# Interface changes in a nanobody modelled against a clam galectin-5-like protein

The target is galectin-5-like isoform X1 from *Mercenaria mercenaria*, possibly a single domain of it.

Target sequence: MAHDEVFSTKSPPVPFVYNFGQLTTGKLVKIDGVSHANPSRFTIYIQQGGDREPHEIGMCFDARFKFNADKHVIVRNHKQGGWGTEERDIPFFPFHEGKPFSITILFQQNCFKVTVNNTDFLEFSHRFRPMEYQNTVRIDGDVQLSQVVILQRISYGQQETSTVYGECV

Starting nanobody, numbered sequentially along the chain: QVQLQESGGGLVQAGGSLRLSCAASGNTFGISAMGWYRQAPGKEREFVAGIFRGTPHYADSVKGRFTISRDNAKNTVYLQMNSLKPEDTAVYYCAAFVLRAGKNYWGQGTQVTVSS

The predicted pose of the binder on its target:
């Protein structure tokens, strides 16, 4: 799949905040990082604007090593007029204390598709529309970032894909 | 829907062994992981072991004592539990994660009791 690089940075500070513009189908956020040696949690937000308390969050991906009663869980949710219902199911907890990881978040027509360490990990179905105003990635918590890359995938030929209601492409 | 059928639980003396089995049936397309969780009385359900895309993963408390394996032809996962301790006493639940659903499906649980 061909793509354009929208943004790239190495070793940025945490919290990291970057407004990439409109959230369009095929936008991909790639995050390379290292968990702290004794982490509580780190969180990735795809949100409207750069505030700590944005009006809208399209997806929150909250990796909890040890936070309150939670141990080795990943909480996903949205925010629009309040927080929605959390999704907590995972195949396994893929992060390790003090170890590197790679995460990609791909915005598709009906979901965010998340990979961890180059393997399809989970999908988060869109909770509201339109999503184009979710224009900012924010990364915060017990993580050191080695690289953040934002890409836009390009469709060759016709723009049409196999689009069916409920299908995540 | 994915349906999970567990077997192999029971009572065993400390130092002993048990083998748990879990067969998946129904709509098994898209299962990306199968594995085991456990819940002791008054405690939260905790991860024990799982196979994700062919790679086994273990909780620290069971590494070296438990072995997970999967028979893909039968959609069945096995947990070989050796050197059992009283602390391993719990209800063991089979889980199957379906990628497109973003959720786990669960068995009914099987009791494992390890006596001193």
């Amino acid at each position: 799949m061909a793509h354009d690089e929208v943004f790239s940075t190495k070793s940025p500070p945490v919290p990291f905040v970057y407004n990439f513009g409109q959230l369009t189908t095929g936008k991909l956020v790639k995050i390379d990082g290292v968990s702290h040696a004794n982490p509580s949690r780190f969180t990735i937000y795809i949100q409207q604007g750069g505030d700590r308390e944005p009006h809208e969050i399209g997806m929150c991906f909250d990796a909890r090593f040890k936070f309150n009663a939670d141990k080795h869980v990943i909480v996903r949710n949205h925010k629009q007029g309040g927080w929605g219902t959390e999704e907590r199911d995972i195949p396994f907890f893929p992060f390790h204390e003090g170890k590197p990881f790679s995460i990609t978040i791909l915005f598709q027509q009906n979901c965010f598709k998340v990979t961890v360490n180059n393997t399809d990990f989970l999908e988060f179905s869109h909770r509201f529309r339109p999503m184009e105003y979710q224009n900012t990635v924010r990364i915060d918590g017990d993580v050191q970032l080695s690289q953040v890359v934002i890409l836009q995938r390009i469709s060759y030929g016709q723009q049409e894909t196999s689009t069916v209601y409920g299908e995540c492409v | 829907q994915v349906q999970l059928q567990e077997s192999g639980g029971g009572l065993v003396q400390a130092g002993g062994s048990l083998r748990l089995s879990c067969a998946a049936s129904g709509n098994t397309f898209g299962i990306s992981a199968m594995g085991w969780y456990r819940q002791a009385p008054g405690k939260e359900r905790e991860f024990v072991a799982g196979i994700f895309r062919g790679t086994p993963h273990y909780a620290d408390s069971v590494k070296g004592r438990f072995t997970i394996s999967r028979d893909n032809a039968k959609n069945t996962v096995y947990l070989q539990m050796n050197s059992l301790k009283p602390e391993d006493t719990a209800v063991y639940y089979c889980a199957a994660f379906v990628l497109r659903a973003g959720k786990n499906y669960w068995g009914q649980g099987t009791q494992v009791t390890v006596s001193s």

Every structure and every binding outcome described here is a computer prediction; none has been measured.

## CDR3 position 103 and CDR2 position 53

Step 1 makes the replacement K103Y in CDR3 of the starting design, the first incumbent, and the result is a predicted loss. Binder Lys103 packs against target Asp89, and Tyr103 still does. Elsewhere, binder Arg100 gains a side-chain hydrogen bond to the backbone of target Gly166, while binder Asn104 loses its own to the backbone of Ile90. A likely factor is that tyrosine lacks the positive charge that suits acidic Asp89. The starting design remains the incumbent.

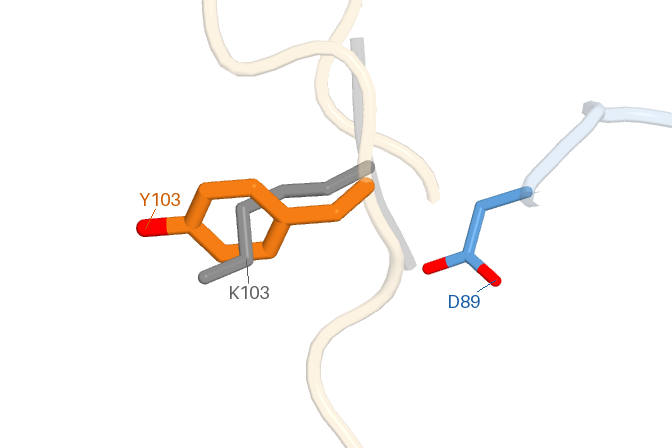
K103Y beside target Asp89, with the old side chain in gray, the new one in orange and the target in blue. These views use one predicted model apiece and draw its polar contacts as dashes; the discussion ignores those that don't recur across predictions.

Step 2 turns to CDR2 with R53Y, and the modelled interface improves. Both the old arginine and the new tyrosine pack on target Thr119, so the list of contacts does not explain the gain. Perhaps an uncharged aromatic ring suits this neighbor better than a charged side chain, which gives up contact with water when it is buried. Tyr53 is carried forward in the new incumbent.

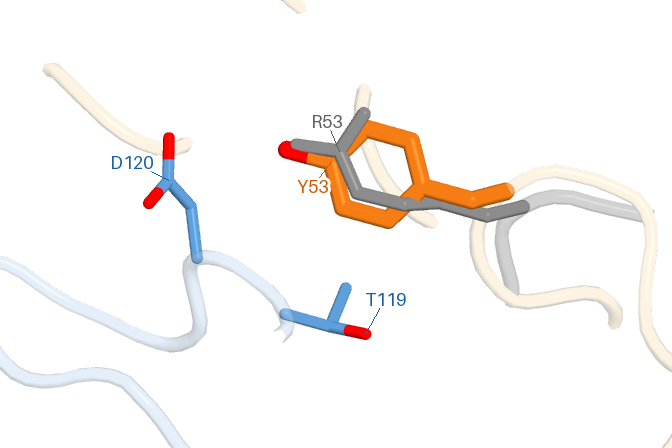
R53Y, shown with target Thr119 and Asp120.

## CDR3 from Asp89 to Glu123

Step 3 combines F97Y/G102S/N104S, and the trio is predicted to bind more tightly than the incumbent. Tyr97 keeps the packing of Phe97 on target Asp89, Ile90 and Pro91, and adds a side-chain hydrogen bond to the backbone of Phe121. Gly102 makes only marginal contact with the target, whereas Ser102 packs on Leu122 and its side chain bonds to the backbone of Glu123. Ser104 keeps the hydrogen bond from its own backbone to Asp89, but the side-chain bond of Asn104 to Ile90 is gone. Binder Leu99 also loses contact with Glu123, and Lys103 with Asp89. The new hydroxyl groups probably help by adding polar contacts, though the three effects cannot be separated. All three replacements enter the incumbent.

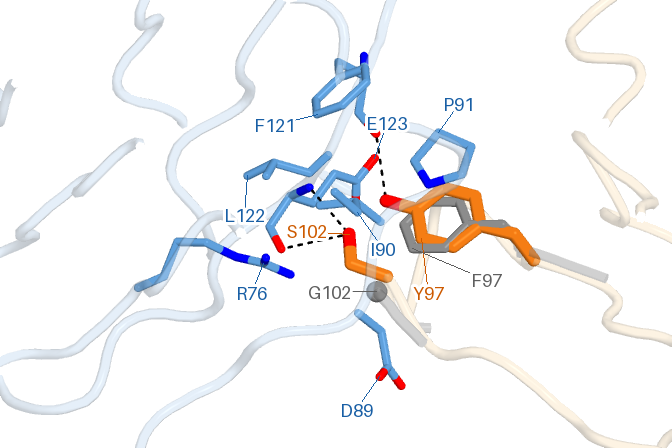
F97Y and G102S among target Arg76, Asp89, Ile90, Pro91, Phe121, Leu122 and Glu123.

Step 4 tries H57A/K103Y/S104Y, which the calculation strongly disfavors. In the incumbent, CDR2 His57 packs on target Phe92, Lys103 lies at the fringe of Asp89, and Ser104 holds Asp89 through its backbone. The variant has no reliably predicted placement, so its new contacts cannot be read. Alanine offers Phe92 much less surface than histidine, which may contribute, but the three changes are not isolated. The incumbent stands.

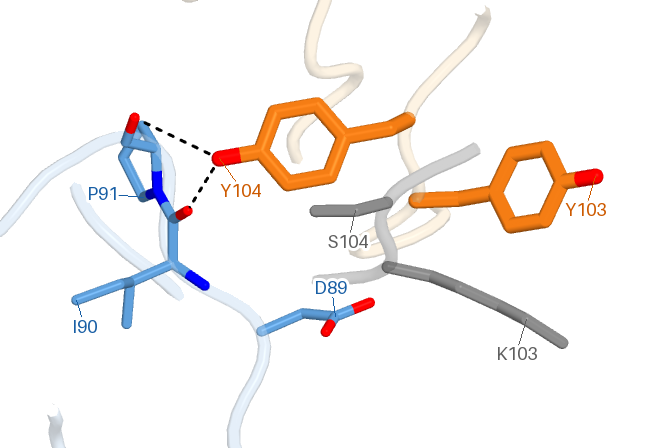
K103Y and S104Y near target Asp89, Ile90 and Pro91.

Step 5 makes the single replacement S102Y, and the predicted loss is large. Ser102 packs on target Leu122 and bonds to the backbone of Glu123. Tyr102 instead packs on Glu123 and forms a hydrogen bond to Ser125. The bulkier side chain gives up the serine's contacts, and the new ones apparently do not repay them. Ser102 stays in the incumbent.

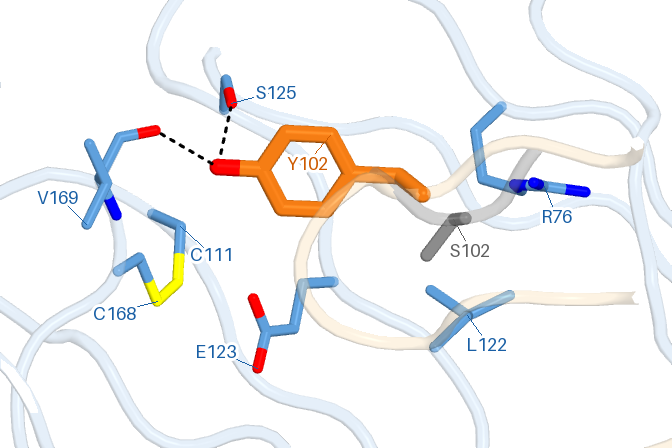
S102Y, with target Arg76, Cys111, Leu122, Glu123, Ser125, Cys168 and Val169.

## CDR2 and CDR3 around Phe92 and Phe121

Step 6 tests H57F in CDR2, and the modelled interaction is essentially unchanged. Histidine and phenylalanine both pack on target Phe92, and since both are aromatic, either may serve there. Around them, framework Phe47 loses its contact with Phe92, Tyr97 loses its hydrogen bond to Phe121, and Leu99 exchanges Phe121 for Glu123. The incumbent keeps His57.

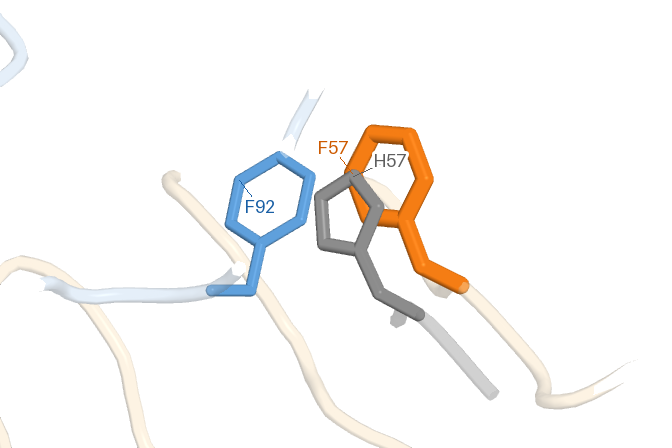
H57F against target Phe92.

Step 7 brings together Y53I/Y97R/L99I, and the modelled interface deteriorates sharply. Before the change, Tyr53 packs on target Thr119, Tyr97 covers Asp89, Ile90 and Pro91 while bonding to the backbone of Phe121, and Leu99 packs on Asp120, Phe121 and Leu122. Afterwards no placement is predicted with confidence. A charged arginine is probably a poor match for nonpolar Ile90 and Pro91, but the share of each replacement is unknown. None is kept.

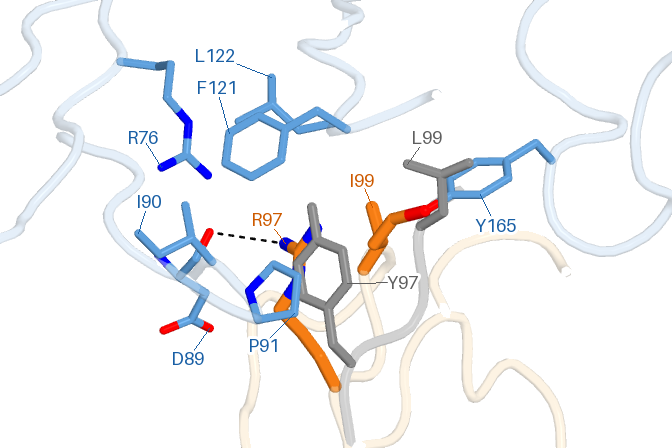
Y97R and L99I, with target Arg76, Asp89, Ile90, Pro91, Phe121, Leu122 and Tyr165.

Step 8 applies F52L/Y53R/S104E and is predicted to bind far more weakly, with the binder in a different pose. Phe52 starts on target Pro91, Phe92, Thr119 and Phe121; Leu52 ends on Asp89, Ile90, Pro91 and Leu122. Arg53 forms salt bridges with Glu87 and Asp89 but also lies near the like charge of Arg76. Glu104 has no steady contact with the target, where Ser104 had held Asp89. Glutamate's negative charge is a plausible problem next to Asp89, though the combination hides its weight. The incumbent is unchanged.

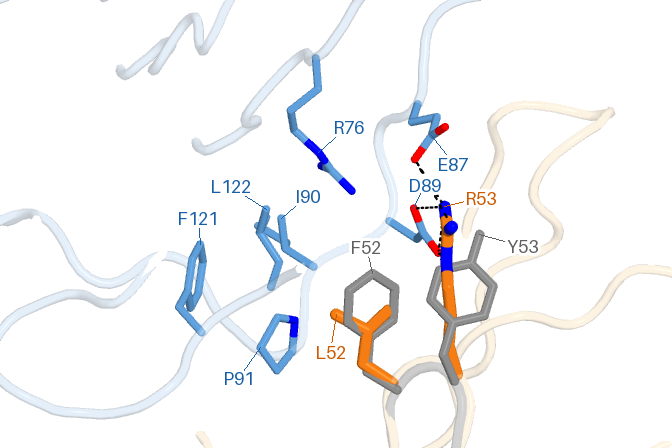
F52L and Y53R, with the old binder laid onto the new pose, near target Arg76, Glu87, Asp89, Ile90, Pro91, Phe121 and Leu122.

Step 9 changes one CDR3 residue, L99D, and a large predicted loss follows. Leu99 packs on target Asp120, Phe121 and Leu122. Asp99 instead brings its negative charge close to that of Asp120, and the contact that Tyr53 gains with Asp120 does not compensate. Lost nonpolar packing and charge repulsion together offer a reasonable explanation. Leu99 remains.

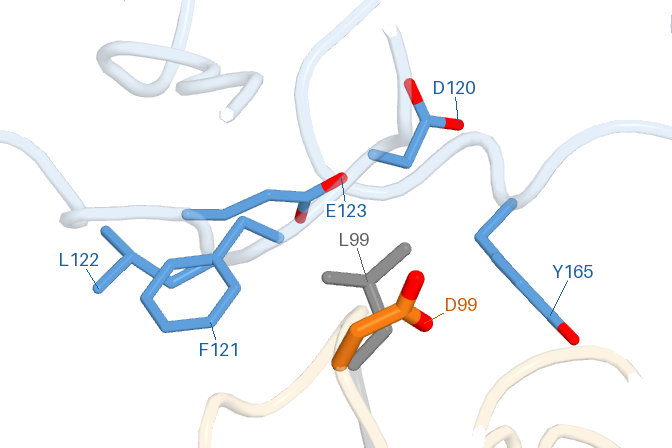
L99D, with target Asp120, Phe121, Leu122, Glu123 and Tyr165.

## CDR3 positions 97 to 104

Step 10 returns to position 102 with S102D, which the calculation disfavors, though less severely than S102Y. Asp102 gains a salt bridge with target Arg76 and packs on Glu123, but sits near the like charge of Glu87. The serine's packing on Leu122 and its bond to the backbone of Glu123 disappear, as does Tyr97's bond to Phe121, while Leu99 gains contact with Glu123. The salt bridge seems not to make up for the lost contacts. Ser102 is retained.

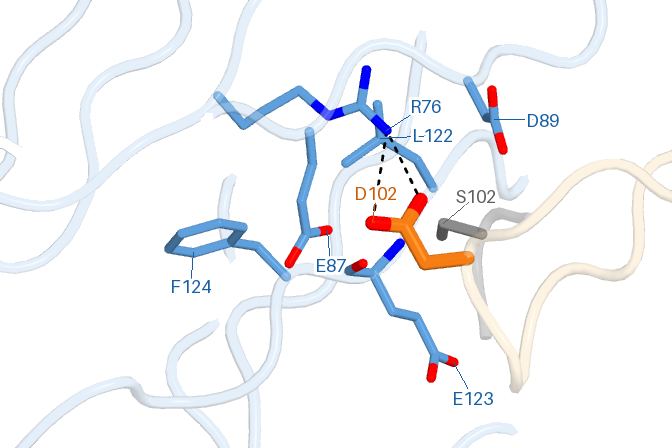
S102D among target Arg76, Glu87, Asp89, Leu122, Glu123 and Phe124.

Step 11 introduces Y97L/R100V/S102L, and the modelled interaction becomes much weaker. The incumbent's Tyr97 and Ser102 have the packing and hydrogen bonds already described, while Arg100 only grazes target Glu123, Cys168 and Val169. No confident placement emerges for the variant. Leucine's side chain cannot form hydrogen bonds, a likely handicap at 102, but the replacements are not separated. All three are dropped.

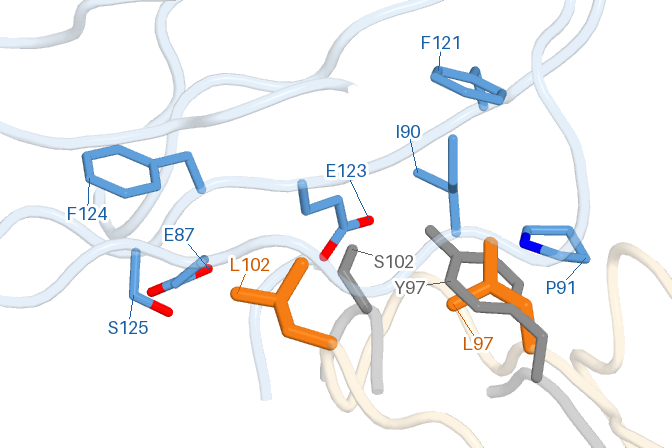
Y97L and S102L, with target Glu87, Ile90, Pro91, Phe121, Glu123, Phe124 and Ser125.

Step 12 isolates position 97 with Y97E, and again the predicted loss is large. Tyr97 packs on target Asp89, Ile90 and Pro91 and bonds to the backbone of Phe121; with Glu97, the placement is no longer reliable. Glutamate removes the aromatic ring and puts a negative charge where the tyrosine met Asp89, a probable source of trouble. Tyr97 stays.

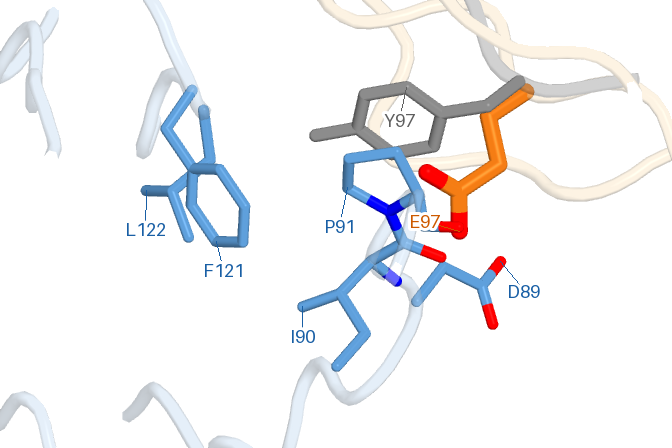
Y97E, laid onto the earlier design's pose, with target Asp89, Ile90, Pro91, Phe121 and Leu122.

Step 13 pairs two leucines with an acid, Y97L/S102L/S104D, and is predicted to bind far more weakly than the incumbent. Once more the contacts of the variant cannot be read with confidence. Besides the leucines' inability to replace polar side-chain contacts, Asp104 would bring a second negative charge to Asp89, which may add to the loss. No single change can be blamed, and the incumbent continues.

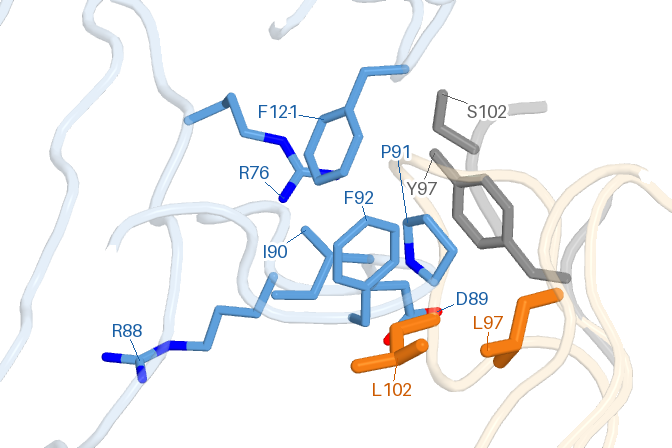
Y97L and S102L, laid onto the earlier design's pose, with target Arg76, Arg88, Asp89, Ile90, Pro91, Phe92 and Phe121.

Step 14 places a longer acid at 102, S102E, and the calculation finds no real difference from the incumbent. Glu102 lies near the like charges of target Glu87 and Glu123, yet packs on Glu123, Phe124 and Ser125 and forms hydrogen bonds to Ser125, including its backbone. Tyr97 loses its bond to Phe121, and Leu99 trades Asp120 and Phe121 for Glu123. The new hydrogen bonds may offset the unfavorable charges. Ser102 is kept.

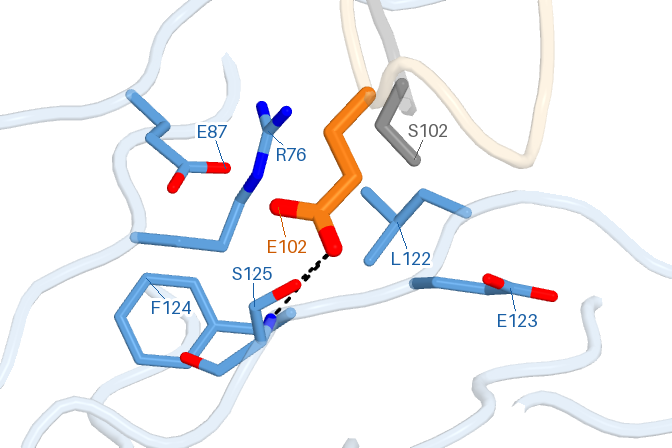
S102E, with target Arg76, Glu87, Leu122, Glu123, Phe124 and Ser125.

## CDR2 position 52

Step 15 replaces one aromatic residue with another, F52H, and yields a predicted gain. His52 keeps the packing of Phe52 on target Pro91, Phe92 and Thr119, gives up Phe121, and adds a side-chain hydrogen bond to the backbone of Asp120. Tyr53 now also packs on Asp120, and Leu99 exchanges Phe121 for Glu123. Against this, Tyr97 loses its bond to Phe121 and Arg100 comes near the like charge of Lys113. Histidine probably helps by combining an aromatic ring with a polar group. It becomes part of the incumbent.

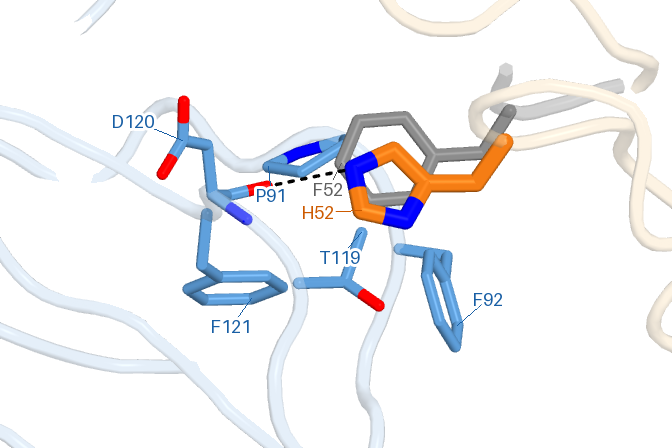
F52H, with target Pro91, Phe92, Thr119, Asp120 and Phe121.

## The best design

The incumbent after step 15 is the best design overall, and its predicted gain over the starting design is large. It carries F52H/R53Y/F97Y/G102S/N104S.

Best design sequence: QVQLQESGGGLVQAGGSLRLSCAASGNTFGISAMGWYRQAPGKEREFVAGIHYGTPHYADSVKGRFTISRDNAKNTVYLQMNSLKPEDTAVYYCAAYVLRASKSYWGQGTQVTVSS

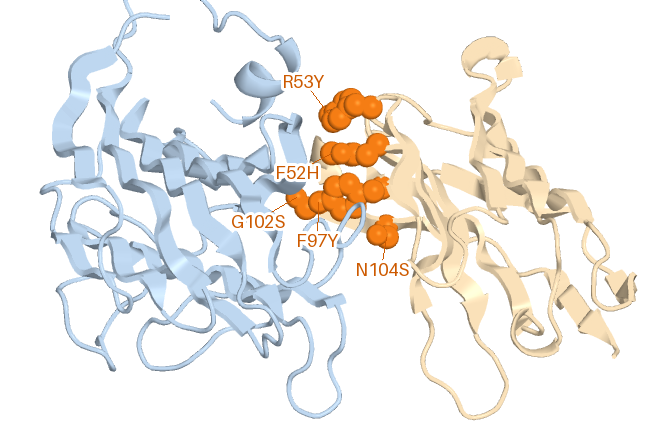
The whole final complex, with the target in pale blue, the binder in pale orange and the side chains that differ from the start as orange spheres.

## What this target wants from a binder

The predictions favor an aromatic CDR2 surface over target Pro91, Phe92 and Thr119. At 52, histidine is preferred to phenylalanine; at 53, tyrosine is preferred to arginine; at 57, histidine and phenylalanine are equivalent.

In CDR3, position 97 favors an aromatic side chain on Asp89, Ile90 and Pro91. Glutamate fails there alone, and arginine and leucine fail only in combinations. Tyrosine's bond to Phe121 seems dispensable, since it is absent from the best design. Position 99 calls for nonpolar leucine and does not tolerate aspartate; isoleucine is untested alone.

Position 102 favors serine, which bonds to the backbone of Glu123, or glutamate, which reaches Ser125. Tyrosine and aspartate are disfavored, so neither bulk nor negative charge alone settles the matter. Lysine is preferred to tyrosine at 103. Small serine works at 104, where the binder's backbone holds Asp89; tyrosine, glutamate and aspartate appear only in losing combinations, so caution about bulk or acidity there is tentative.

Overall, the predictions favor aromatic packing supported by hydrogen bonds to the target's backbone, and advise against adding acids near Asp89 and Asp120.